The target was a carrier domain-containing protein from Streptomyces. The site was a patch of its helices and adjoining loops, with both nonpolar and charged side chains, facing the first and third helices of a 93-residue minibinder.

Target sequence: MSEATHQSAVETMTPTESVLAQMWRDLLGRPDIRSGDDFFEAGGTSLTAIKLLQRVEKRFGADVLSPDTLYEDPRLGSLARAIDGAGGRG

Starting binder: DEEERRELEEAIEEEEREFEEFPAEVLEQNRKHYEEIQSLIKSFKEKLYALASEIRRKAKSGRLSKKERKEALKELRLFLIKFMSDLWKLAKQ

Structure prediction before any mutation:
């Protein structure tokens, strides 16, 4: 019986978190992105934040993530959950 | 402390530079709304510099705690993100 690797980084991220983490790495130039990381504490600015929102809209659809949501809780996992919750609105 | 004030100043300066960069990108990519976008940029530029000036003045006077400086920067960033989001949505029409 084969079983998925139990490496902590892989097992702790949902598909949406993984996509977002890659966006964060591209925008922030950092390889070490984790679910609990705060976008602005990781080096985000207003410019990289709007670019993140643009990428999220292109990848996941309009109205899945807003400036207010990003401001209220800019952690990777929280943003991913917000995206997943909104994506069912279709 | 002086290092924290310097960090706040650098963060404000970075946000001001980014304000110049993003609207220029929008204008270059969207000629349909050129005059409307320019008008919004001019109006928000005035508001941005007024807000940044207020934060700088309070920080220079020593009246901002570390927590208050962090919150002021977050509010500045929220202002800019909302402006850039509105601008981007207008450009898509």

All structures and effects on binding described here came from computation, not experiment. Each step made one or two swaps in the best binder so far, the running best, and was compared with it.

We began with F22Q, in the binder's first helix, which likely made a much looser binder than the starting design. F22 had rested against the target's L47 and I50, and with glutamine the complex could not be modelled reliably. Those target side chains offered no hydrogen-bonding groups, so a polar amide was probably a poor substitute for the ring. F22 stayed.

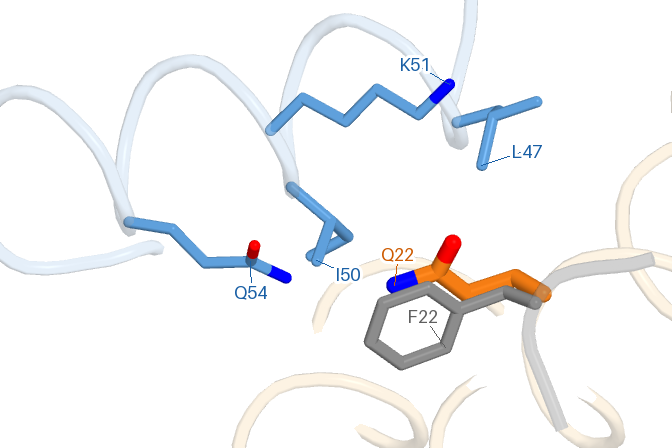
The F22Q swap beside target L47, I50, K51 and Q54, with the old side chain gray, the new one orange and the target's residues blue. The close-ups each come from a single predicted structure, whose polar contacts are dashed; the text counts only contacts that most of the models share.

The S85Y variant, changed in the third helix, outperformed the running best in predicted binding. Serine had only grazed the target's I50 and P67, whereas tyrosine lay against both and reached L53. The broad ring plausibly covered nonpolar surface that serine was too short to use. Binder E18 also gained a hydrogen bond to the backbone of target S46, and binder K89 a salt bridge to target E57. This became the running best.

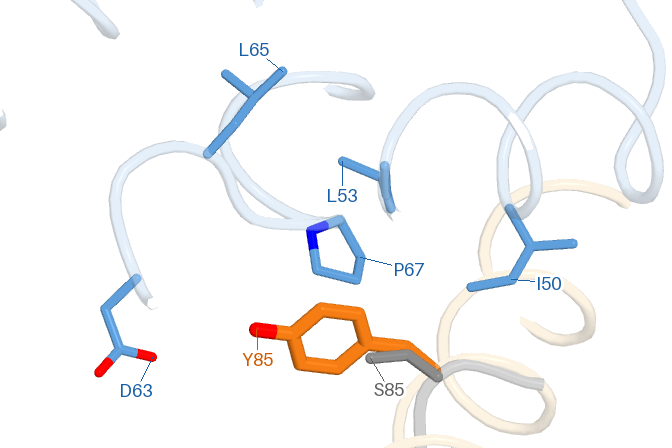
The S85Y swap with target I50, L53, D63, L65 and P67.

With K74R, also in the third helix, predicted binding resembled that of the running best. Lysine had leaned on the target's Y71, which arginine only brushed. The swap preserved the positive charge, and the weakened contact apparently mattered little. It was not adopted.

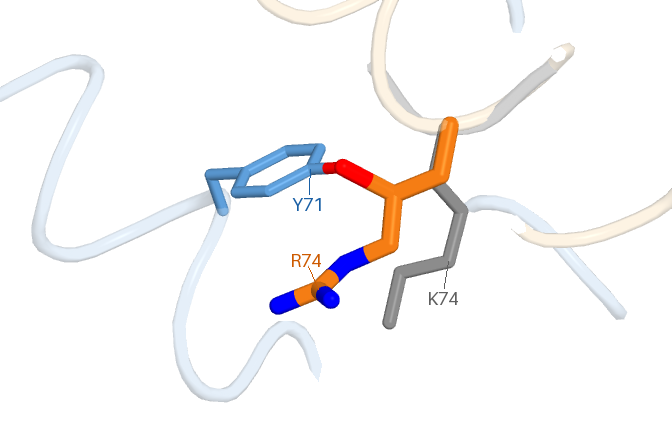
The K74R swap beside target Y71.

Let's talk about E15R and E25Y, made together in the first helix. They hurt predicted binding badly, and no dependable pose emerged. E15 had hydrogen-bonded to both the side chain and backbone of target S46, and E25 had formed a salt bridge with target K51. Arginine could not accept hydrogen bonds as a carboxylate did, and tyrosine lacked the negative charge. Either change might have been responsible, and both were dropped.

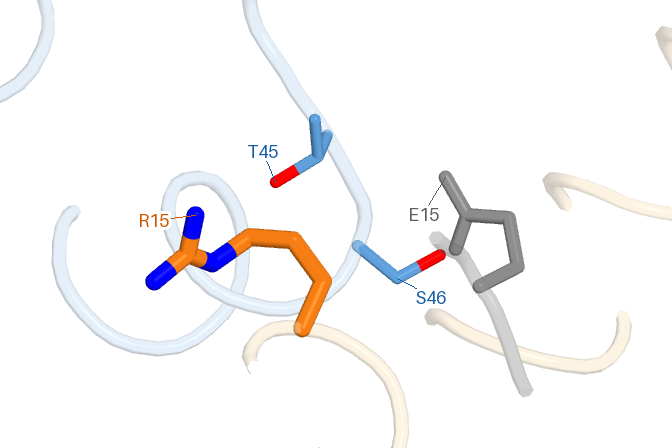
The E15R swap near target T45 and S46, with the variant laid onto the earlier design's pose.

Y85R likely made the binder looser than the running best. Of tyrosine's target partners, I50, L53 and P67, arginine kept only P67. New contacts elsewhere, including binder E75 against target Y71, did not compensate. A flexible, charged side chain seemed ill suited to this nonpolar patch, and tyrosine remained.

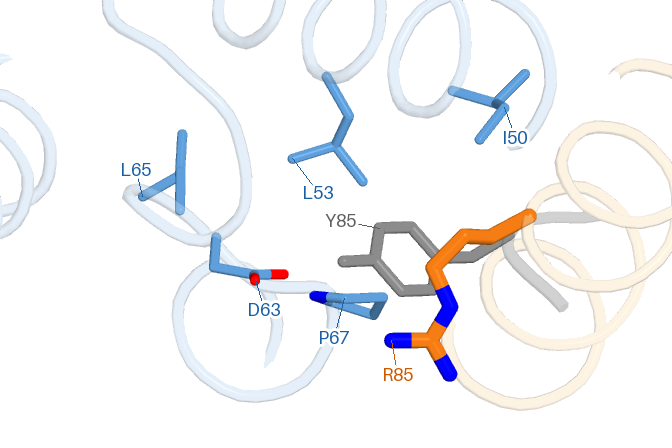
The Y85R swap with target I50, L53, D63, L65 and P67.

The variant combining E15A and Y85V underperformed the running best by a wide margin in predicted binding. Alanine lost the hydrogen bonds to target S46 and made no lasting contact, while valine touched target I50 and P67 but fell short of L53. Binder E18 also lost its bonds to the target backbone, and binder K89 its salt bridge. Polar anchoring and nonpolar coverage had shrunk together, so neither swap could be singled out. Neither was kept.

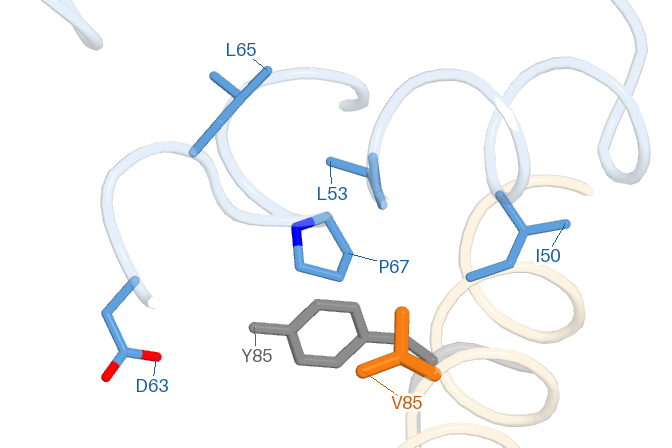
The Y85V swap with target I50, L53, D63, L65 and P67.

Predicted binding by the E18N variant surpassed that of the running best. In the first helix, glutamate had lain against target T45 and L47, hydrogen-bonding to T45 and to the backbone of S46 and L47. Asparagine kept just the T45 bond and the L47 contact, while binder K82 settled against target P67. The contacts did not readily explain the gain, though a neutral amide may have been easier to bury than a charge. E18N was carried forward.

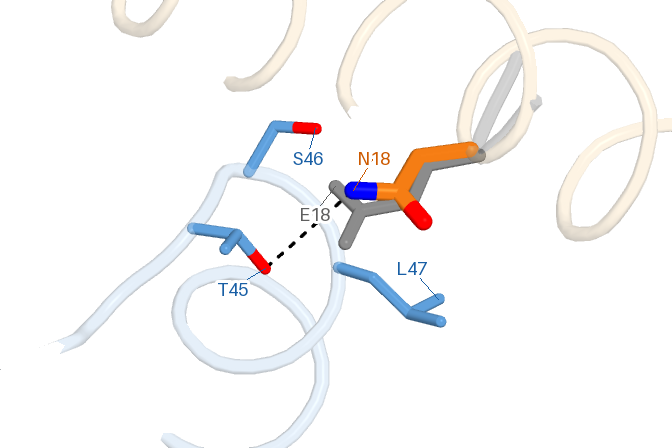
The E18N swap with target T45, S46 and L47.

Now consider I81F with Y85M, both in the third helix. The pair hurt predicted binding. Isoleucine had touched target F40, S46, A49 and P67; phenylalanine gave up P67 but added I50, L53, L70 and Y71. Methionine retained tyrosine's partners. Meanwhile, binder K82 lost target P67 and D68, and binder W88 lost target E57. The bulky ring at 81 may have shifted the helix, or methionine may have covered the patch less well. Touching more residues was no guarantee of improvement, and the pair was discarded.

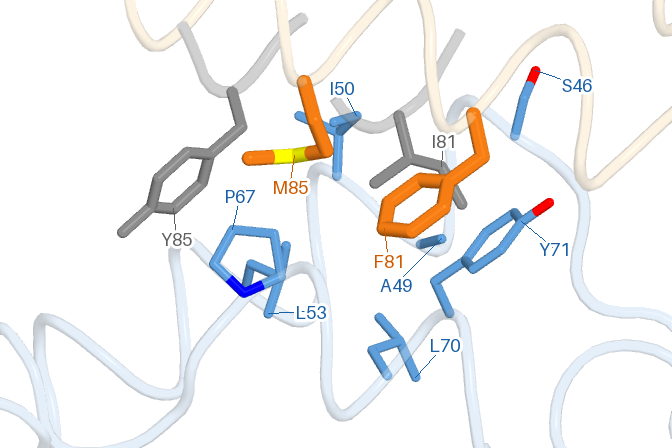
The I81F and Y85M swaps with target S46, A49, I50, L53, P67, L70 and Y71.

I81A likely made the binder tighter than the running best. Alanine kept only target S46 among isoleucine's partners, but other binder residues gained contacts: R77 with target T45, and L78 with target L70. Binder N18 moved its hydrogen bond from target T45 to S46. One reading was that a smaller side chain let the helix sit more comfortably. This became the running best.

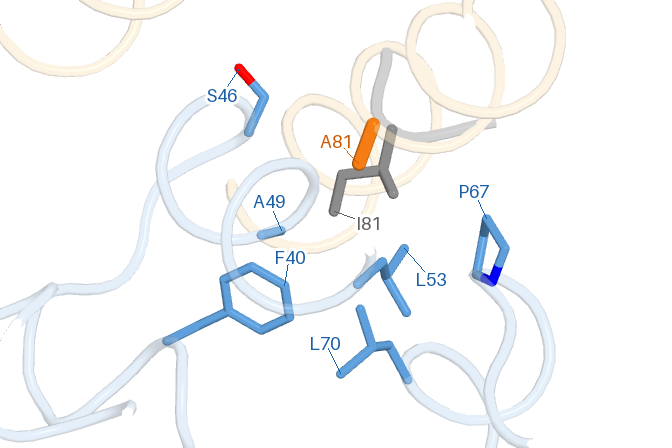
The I81A swap with target F40, S46, A49, L53, P67 and L70.

In predicted binding, the F22M variant greatly underperformed the running best. Methionine held no steady contact where phenylalanine had covered target L47 and I50. Since glutamine had also fared poorly here, nonpolar character alone seemed insufficient, and the ring's flat, rigid shape probably mattered. F22 was retained.

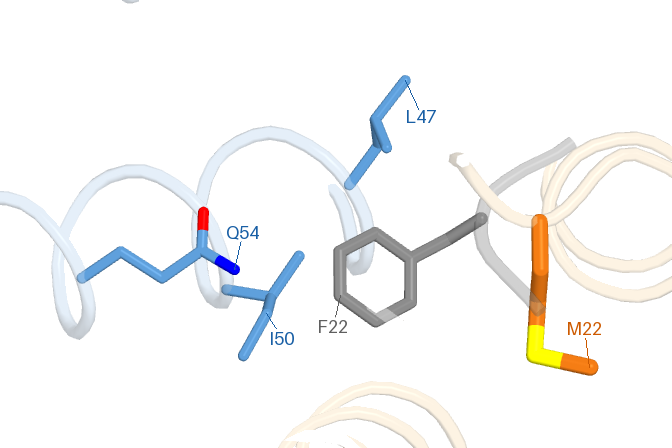
The F22M swap with target L47, I50 and Q54.

With A81S and M84I together in the third helix, predicted binding trailed far behind the running best. Serine left target S46 for I50 and Y71, hydrogen-bonding to the latter. Isoleucine kept methionine's contact with target I50 but lost S46. Binder N18 also lost its bond to S46, and binder F22 its contact with I50. This suggested that the binder had slipped across the site, though either swap could have caused it. Both were set aside.

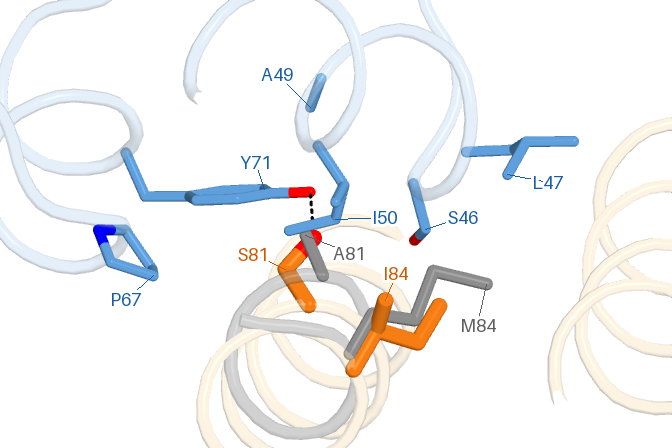
The A81S and M84I swaps with target S46, L47, A49, I50, P67 and Y71.

Next came K74R together with M84F. They helped predicted binding. Lysine at binder position 74 had by then been resting on the target's P74; arginine instead formed salt bridges with target D38 and E41 and lay against F40. Phenylalanine kept methionine's target partners, S46 and I50. Elsewhere, binder F22 reached target Q54, and binder E25 and K70 paired with target K51 and E41, respectively.

Better charge pairing and a firmer ring contact were both plausible causes. K74R alone had made little difference, but in an earlier binder, so the credit could not be divided. Both swaps entered the running best.

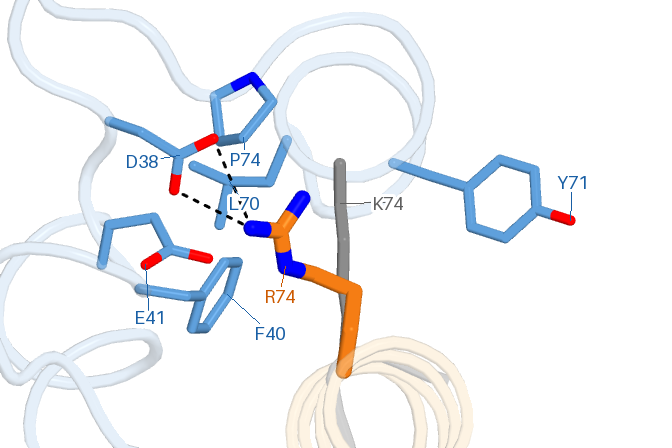
The K74R swap with target D38, F40, E41, L70, Y71 and P74.

E14D, in the first helix, likely left the binder neither tighter nor looser than the running best. Glutamate and aspartate each only skimmed target T45. Shortening a side chain at the rim while preserving its charge apparently changed little, and E14 stayed.

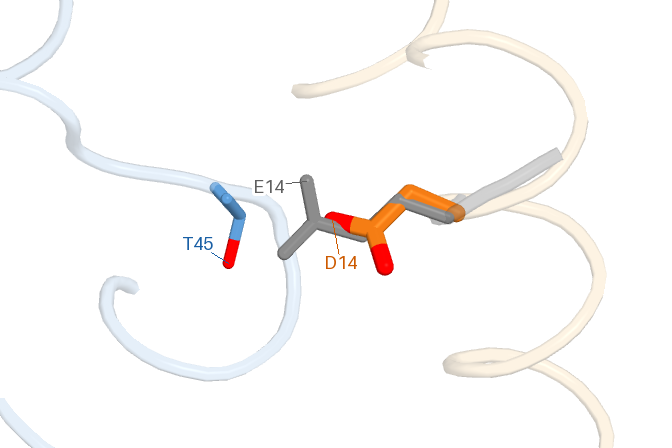
The E14D swap beside target T45.

The Y85K variant's predicted binding fell far short of the running best. Lysine touched target I50 and P67 but lost L53. Binder K82 and K89 found salt bridges with target D68 and D63, yet K89 let go of E57, binder N18 of target S46, and binder L78 of target L70. As with arginine, a charged chain seemed a poor replacement for the ring on this nonpolar surface. Y85 was kept.

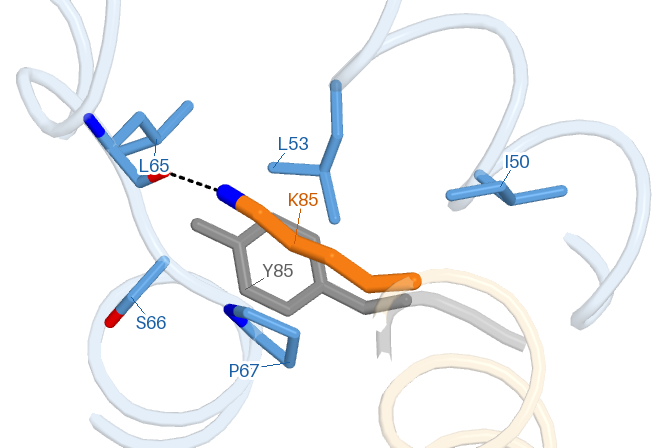
The Y85K swap with target I50, L53, L65, S66 and P67.

Predicted binding by the variant with N18A and F84V lagged far behind the running best, and the binder could not be placed with confidence. N18 had hydrogen-bonded to target S46 and touched L47, while F84 had covered target S46 and I50. Shrinking both probably removed support from two helices around the same part of the target, but their separate costs were unknown. Neither swap was adopted.

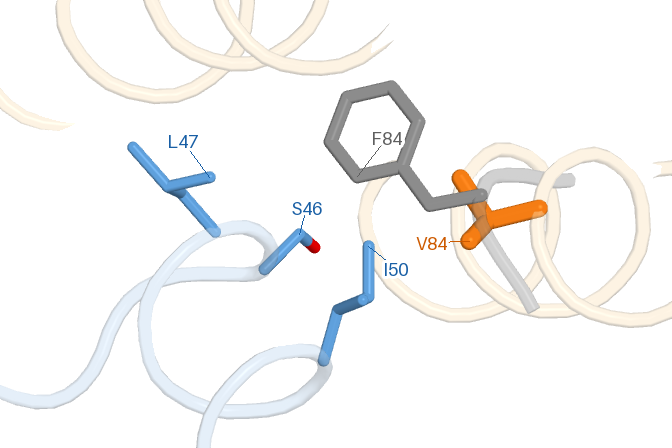
The F84V swap with target S46, L47 and I50.

Let's talk about E25A with L78I, in the first and third helices. Together they left predicted binding about the same. Alanine gave up the salt bridge to target K51, isoleucine kept target F40 and Y71 but lost L70, and binder F22 lost target Q54. These contacts seemed dispensable, although opposing effects could have cancelled. The running best was unchanged.

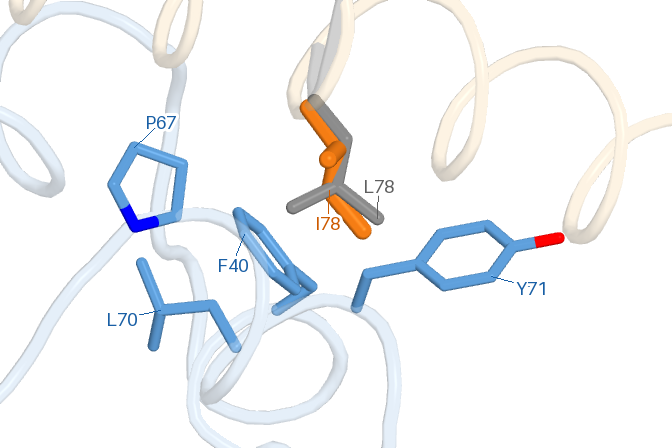
The L78I swap with target F40, P67, L70 and Y71.

The best design overall carried E18N, K74R, I81A, M84F and S85Y. It was predicted to bind far better than the starting design, with a confidently modelled interface.

Final binder: DEEERRELEEAIEEEERNFEEFPAEVLEQNRKHYEEIQSLIKSFKEKLYALASEIRRKAKSGRLSKKERKEALRELRLFLAKFFYDLWKLAKQ

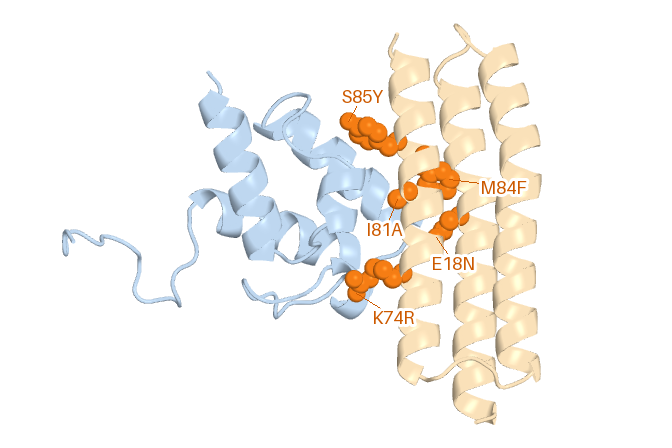
The whole final complex, with the target pale blue, the binder pale orange and the side chains that differ from the start as orange spheres.

For this target, the predictions favored aromatic rings over the central nonpolar surface: binder F22 on target L47 and I50, and binder Y85 on target I50, L53 and P67. F84 fitted over target S46 and I50, though it was never tested alone. Position 81 did best with a small alanine. Around target S46, the favored binder offered hydrogen bonds from E15 and a neutral N18, with the evidence for E15 coming only from paired swaps.

Farther out, binder R77 and L78 lay on target F40, and binder W88 on target Q54 and E57. Positive side chains met the target's acids: K70 at E41, R74 at D38 and E41, and K89 and K92 at E57. Most of these were not varied, while positions 14, 25 and 78 tolerated some change. The predictions argued most clearly against replacing the ring at 22 with a flexible chain or putting a positive charge at 85. More tentatively, they disfavored bulk or polarity at 81, branched aliphatic side chains at 84, and losing the hydrogen bonds to target S46.